The target was an archaeal nicotinamide-nucleotide adenylyltransferase.

Target sequence: MRRAFYIGRFQPFHLGHYSLIKDIARDADEVVIGIGSAQKSHEPKNPFTAGERVMMIKHALEDAGIKHYAIPLEDLQRNAVWVSHIISMTPPFDVVYSNNPLVVRLFQESGILVEQPPMYQREGYSGSEIRKRMLRGEDWKSLVPAAVIDVIDEIDGVNRLKSVSKSDKDYRD

Starting minibinder sequence: GEEDRRRIFATLRQLADVMGAANREGIILSPPIYETFMEAIIDSGEVEDPDELQRFLDSLAAEYRELKAQ

All structures and binding changes described here were computational predictions, and none was measured.

The first trial introduced Y34D+A40L, and the variant was predicted to perform on par with the starting design, which remained the template (the best design so far). Binder Tyr34 had rested against target Gln77 and Arg78, whereas the shorter Asp34 found no stable partner. Binder Ile33 instead reached target Leu76 and Gln77, possibly compensating. At binder position 40, leucine preserved the backbone hydrogen bond to target Asn100.

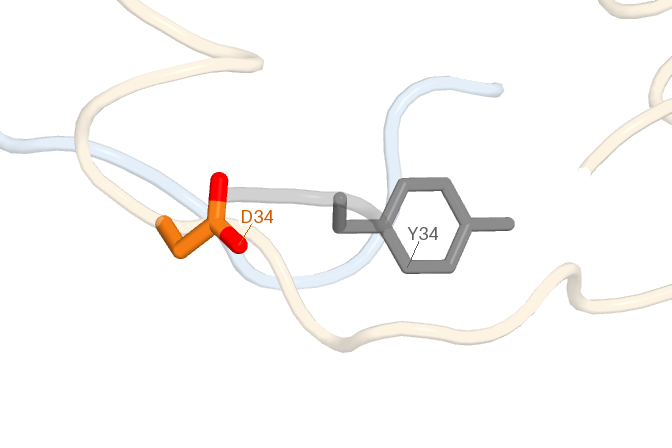
Y34D, with the old binder laid onto the new pose; close-ups show old side chains in gray, new ones in orange and any target residues in blue. Only one of the repeated predictions is pictured each time, with dashes for its possible hydrogen bonds; the text counts only contacts that most of the models share.

Relative to the template, A16P+M38F weakened the predicted association. Binder Ala16 had lain against target Leu102 and Arg105, and binder Met38 against target Asp75 and Trp82. The variant could not be placed reliably, leaving its contacts unknown. Proline may have disturbed the binder's first helix, although the rigid phenylalanine could also have contributed.

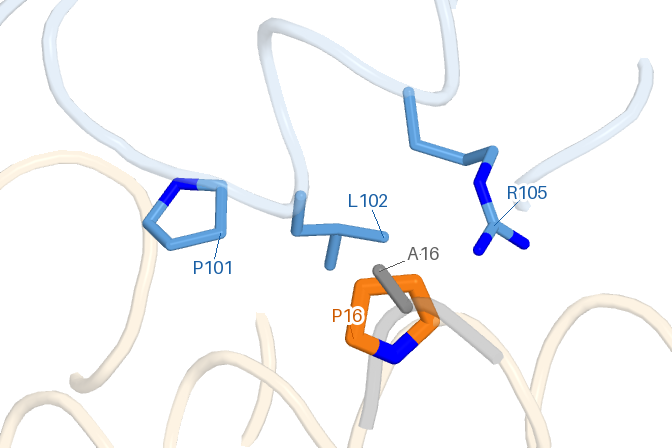
A16P beside target Pro101, Leu102 and Arg105.

The E35A+F37L variant was modelled as a far stronger binder and became the template. Binder position 35 had no lasting contact in either form. Binder Phe37 had pressed against target Asn79 and Leu102, which Leu37 only grazed, while binder Ala16 now reached target Pro101 and binder Met19 reached target Leu102 and Arg105. Removing the ring may have let the first helix settle closer, but neither mutation was tested alone.

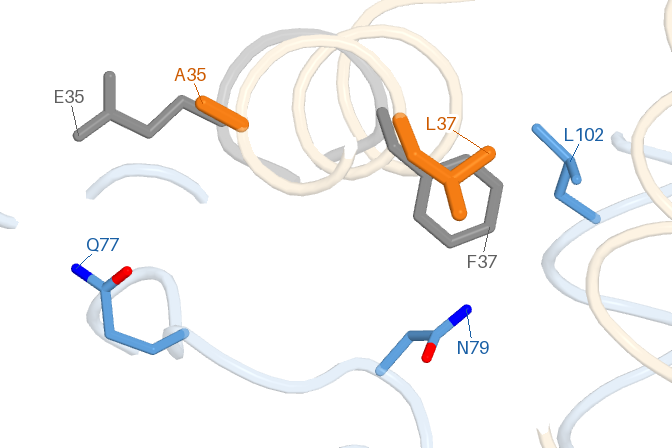
E35A+F37L with target Gln77, Asn79 and Leu102.

Against the target, R13I+Y34T was predicted to perform much better than the template, and both mutations were carried forward. Binder Ile13 met target Pro101 as arginine had, offering a wholly nonpolar surface to the proline ring. Binder Tyr34 had spanned target Gln77, Arg78 and Asn79, of which threonine retained only Gln77. Binder Met38 and Ile42 gained contacts with target Asn79 and Trp82, respectively, suggesting a better seated second helix.

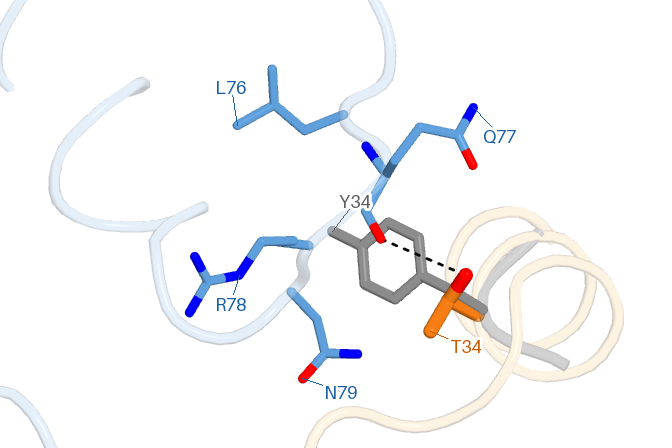
Y34T alongside target Leu76, Gln77, Arg78 and Asn79.

In the next trial, N23W+I41Q greatly weakened the computed association, and the binder shifted on the target. Binder Ile41 had nestled among target Trp82, Leu102 and Leu106. Glutamine gained a hydrogen bond to target Asn79 but lost Trp82, and its polar amide probably suited this hydrophobic patch poorly. At binder position 23, tryptophan packed more widely but gave up asparagine's hydrogen bond to target Asn79, so either mutation could have been costly.

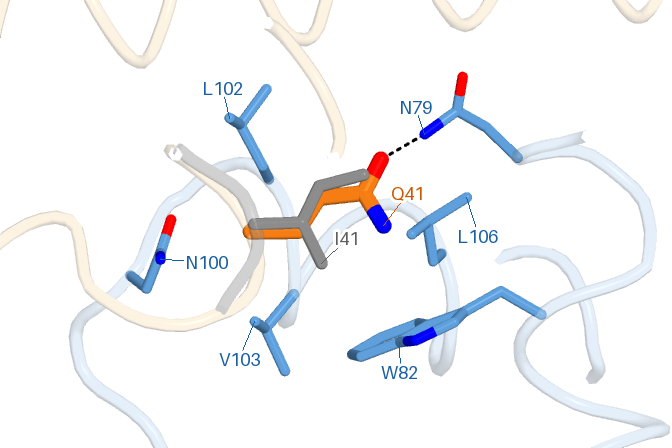
I41Q among target Asn79, Trp82, Asn100, Leu102 and Leu106.

Set against the template, the E39Q+D43E variant was a far weaker binder in the prediction. Binder Glu39 had formed a salt bridge with target Lys40, which the neutral glutamine scarcely reached. Binder Glu43 kept aspartate's salt bridge to target Arg9. The lost charge pair was a plausible cause, though binder Met19 also parted from target Arg105 and Leu106, and binder Asn23 lost its hydrogen bond to target Asn79.

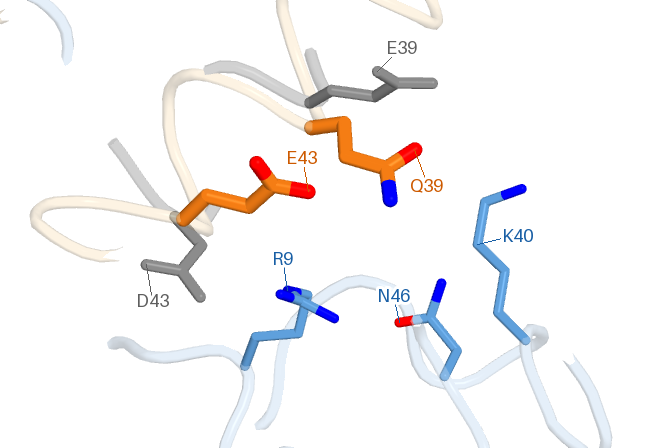
E39Q+D43E with target Arg9, Lys40 and Asn46.

The I13E+I42E variant was expected to perform worse than the template. Binder Glu13 still touched target Pro101, although a carboxylate has little to offer that ring. Binder Ile42 had fitted against target Arg9, Gly36 and Trp82; glutamate lost this packing and lay near target Asp75, where the two negative charges probably repelled each other.

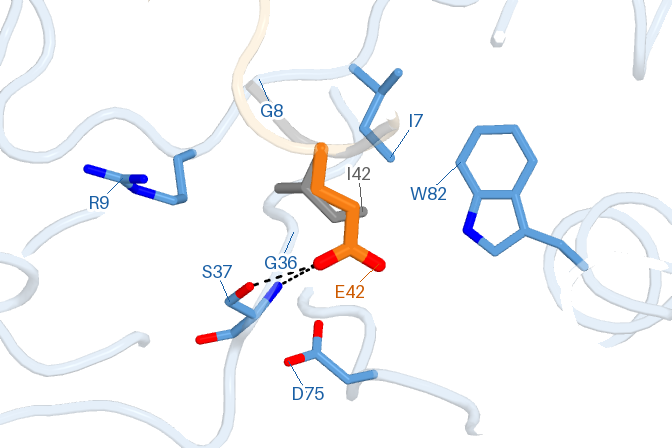
I42E near target Arg9, Gly36, Asp75 and Trp82.

Compared with the template, M19V+M38Y sharply weakened the modelled association. Binder Met19 had stretched across target Asn79, Leu102, Arg105 and Leu106, while valine only brushed the two leucines, apparently for lack of reach. Binder Tyr38 retained most of methionine's partners and hydrogen-bonded to the backbone of target Arg78, but binder Ile42 lost contact with target Trp82.

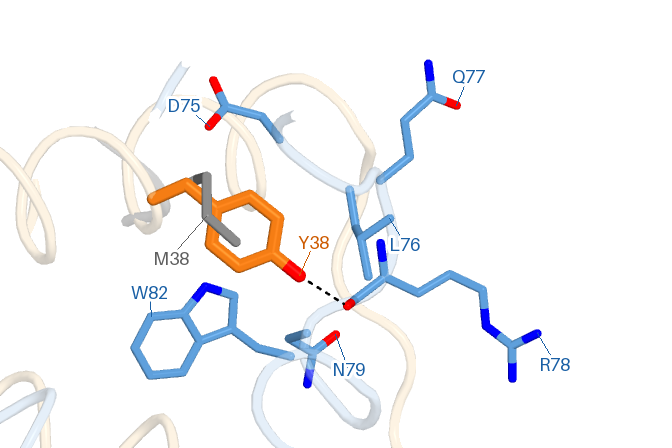
M38Y beside target Asp75, Leu76, Arg78 and Trp82.

The L12I+I41M variant was predicted to be a much weaker binder than the template. Binder position 12 stayed in contact with target Pro101. The pose moved, however, and binder Met41 retained neither isoleucine's hydrophobic contacts nor its backbone hydrogen bond to target Asn100. This suggested that the site depended on side-chain shape as well as hydrophobicity.

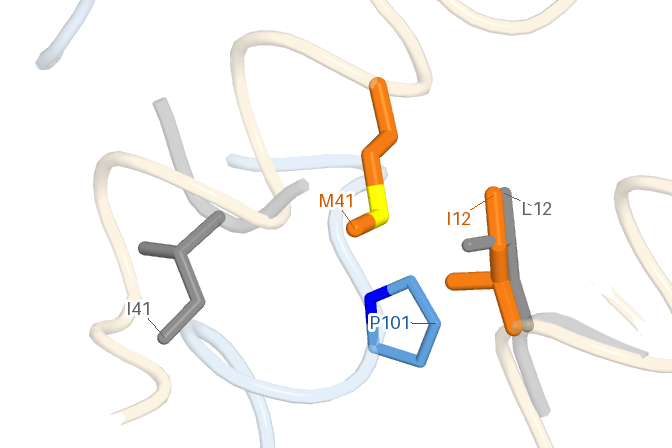
L12I+I41M with target Pro101, the old binder superimposed on the new pose.

Against the target, T34E+A40L performed better in the model and became the template. Where binder Thr34 had touched only target Gln77, glutamate also lay along target Arg78 and hydrogen-bonded to both the backbone and side chain of target Asn79. Binder Leu40 kept alanine's backbone bond to target Asn100 and added nonpolar contact with target Leu102. A40L had brought no gain alongside Y34D, which hinted that glutamate's reach mattered, but the differing templates left the credit uncertain.

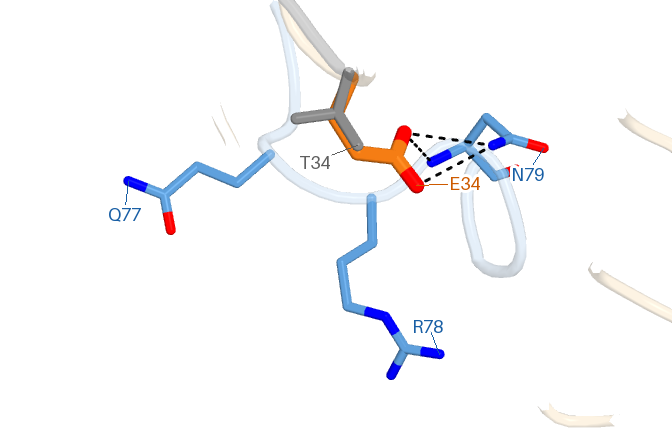
T34E with target Gln77, Arg78 and Asn79.

F9L+D17Q did not appreciably alter the predicted association, and the template was retained. Binder Leu9 took over phenylalanine's contact with target Pro101. Binder Asp17 had formed a salt bridge with target Arg105, which glutamine hardly touched, so that charge pair appeared dispensable.

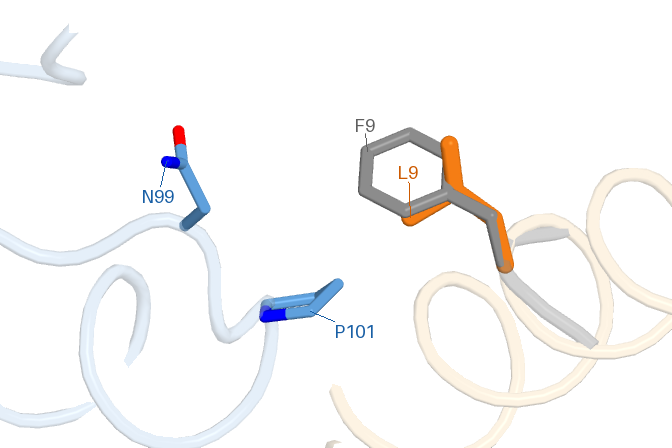
F9L near target Asn99 and Pro101.

Set against the template, A16F+E48V gave a far weaker predicted binder. Binder Ala16 had sat against target Pro101, Leu102 and Arg105, with a backbone hydrogen bond to the arginine. Phenylalanine lost that bond and the leucine contact, perhaps because its bulk held the helices apart. Binder Val48 also lacked glutamate's hydrogen bond to target Ser128 and salt bridge to target Lys132.

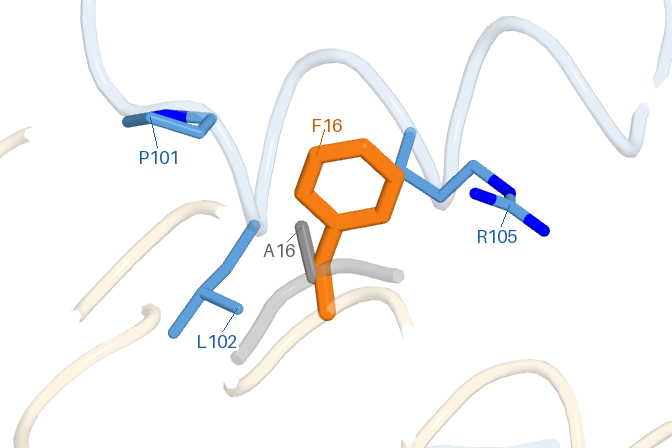
A16F facing target Pro101, Leu102 and Arg105.

In the following trial, F9Y+A16M was computed to perform worse than the template. Binder Tyr9 met target Pro101 just as phenylalanine had. Binder Met16 kept the backbone bond to target Arg105 but lost alanine's contact with target Leu102, again consistent with limited room at this position.

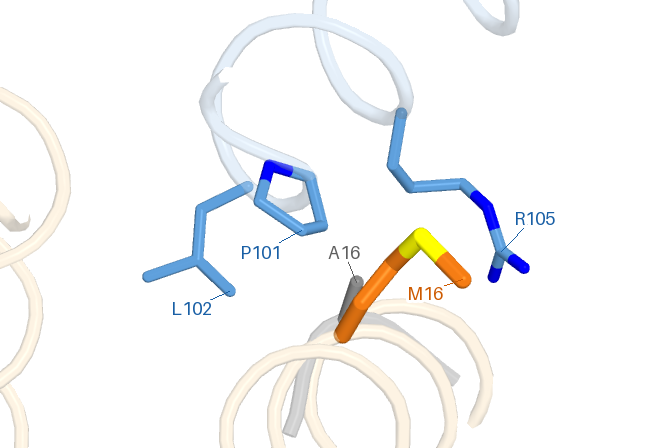
A16M with target Pro101, Leu102 and Arg105.

Relative to the template, S44Q+E46Q left the modelled association about the same and was not adopted. Binder Gln44 touched target Asn100 without serine's hydrogen bond. Binder Glu46 had made salt bridges to target Arg9 and Arg131 and hydrogen bonds to the backbone of target Gly127 and Ser128, whereas glutamine merely leaned on that Arg9. The contacts did not explain why these losses were tolerated.

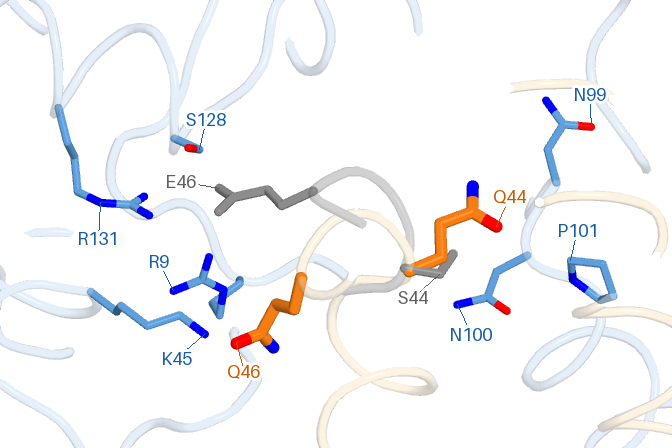
S44Q+E46Q among target Arg9, Asn100, Ser128 and Arg131.

The L37S+I41V variant was predicted to bind far more weakly than the template. Binder Ser37 lost leucine's marginal contacts with target Asn79 and Leu102. Binder Val41, one carbon smaller than isoleucine, still engaged target Asn100 and Leu102 but no longer reached target Trp82 or Leu106. The binder moved and its first helix shed contacts, plausibly because too little nonpolar bulk remained to anchor it.

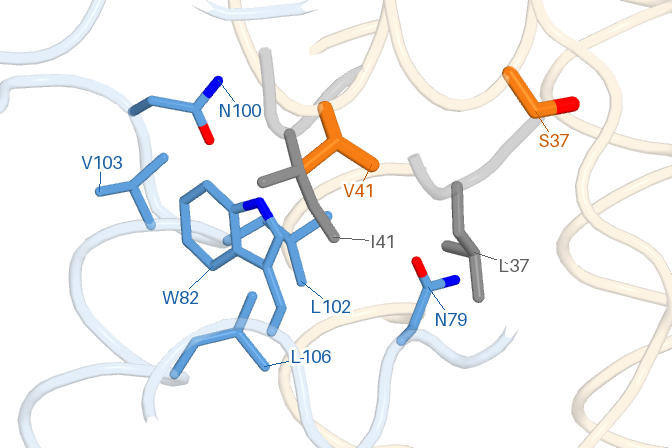
L37S+I41V with target Asn79, Trp82, Asn100, Leu102 and Leu106.

Against the target, A16W+L29Q performed far worse than the template in the prediction. No dependable placement emerged, so new contacts could not be assigned. Binder Leu29 had only skimmed target Asn79, whereas binder Ala16 had fitted closely against target Pro101, Leu102 and Arg105. Crowding by tryptophan was therefore a reasonable, though unproven, explanation.

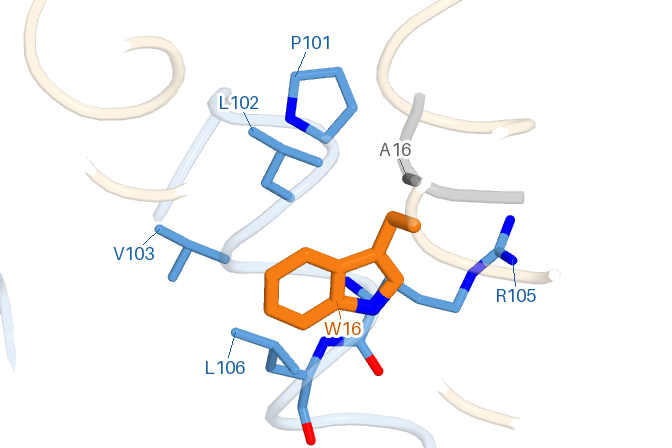
A16W, laid onto the earlier design's pose, with target Pro101, Leu102, Arg105 and Leu106.

Relative to the template, E34P+L40I severely weakened the computed association. Binder Pro34 lost all of glutamate's contacts with the target loop from Gln77 to Asn79. Binder Ile40 kept the backbone bond to target Asn100 but not leucine's contact with target Leu102. The pose changed as well, possibly because proline and the β-branched isoleucine altered the geometry of the second helix.

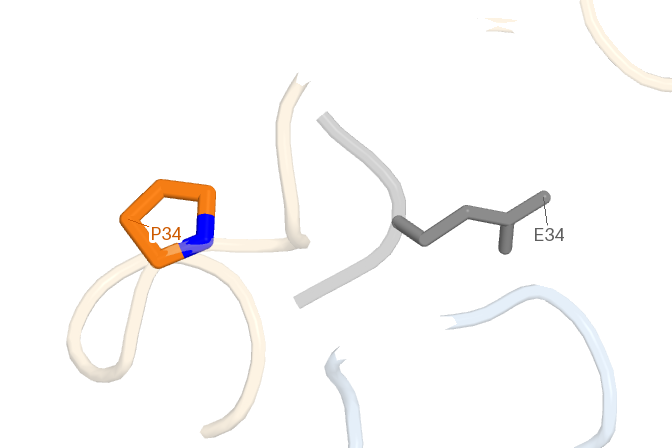
E34P, with the old binder superimposed on the new pose.

The best design overall carried R13I+Y34E+E35A+F37L+A40L and was predicted to bind far better than the starting design, with a confidently modelled interface.

Final sequence: GEEDRRRIFATLIQLADVMGAANREGIILSPPIEATLMELIIDSGEVEDPDELQRFLDSLAAEYRELKAQ

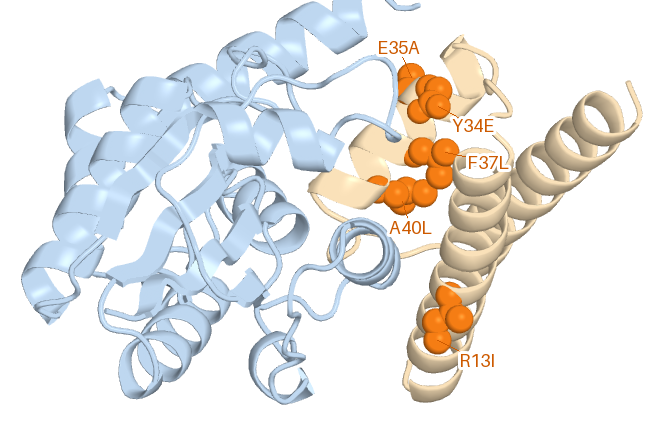
The final complex, with the target in pale blue, the binder in pale orange and side chains that differ from the start as orange spheres.

The predictions favored a binder that covered the target's hydrophobic surface at Trp82, Pro101, Leu102 and Leu106 with closely fitting side chains, although paired mutations made each positional preference an inference. On the binder, this meant isoleucine at 41, a small alanine at 16, long, flexible methionines at 19 and 38, nonpolar residues at 13, 40 and 42, and leucine rather than phenylalanine at 37. Around this core, the favored design paired binder Glu34 and Asn23 with target Asn79, and binder Glu39 with target Lys40, while the charges of binder Asp17 and Glu46 seemed less important. The predictions disfavored variants with bulk at binder position 16, proline at 16 or 34, a short side chain at 19, an aromatic ring at 38, any tested replacement of Ile41, or a negative charge at 42 beside target Asp75.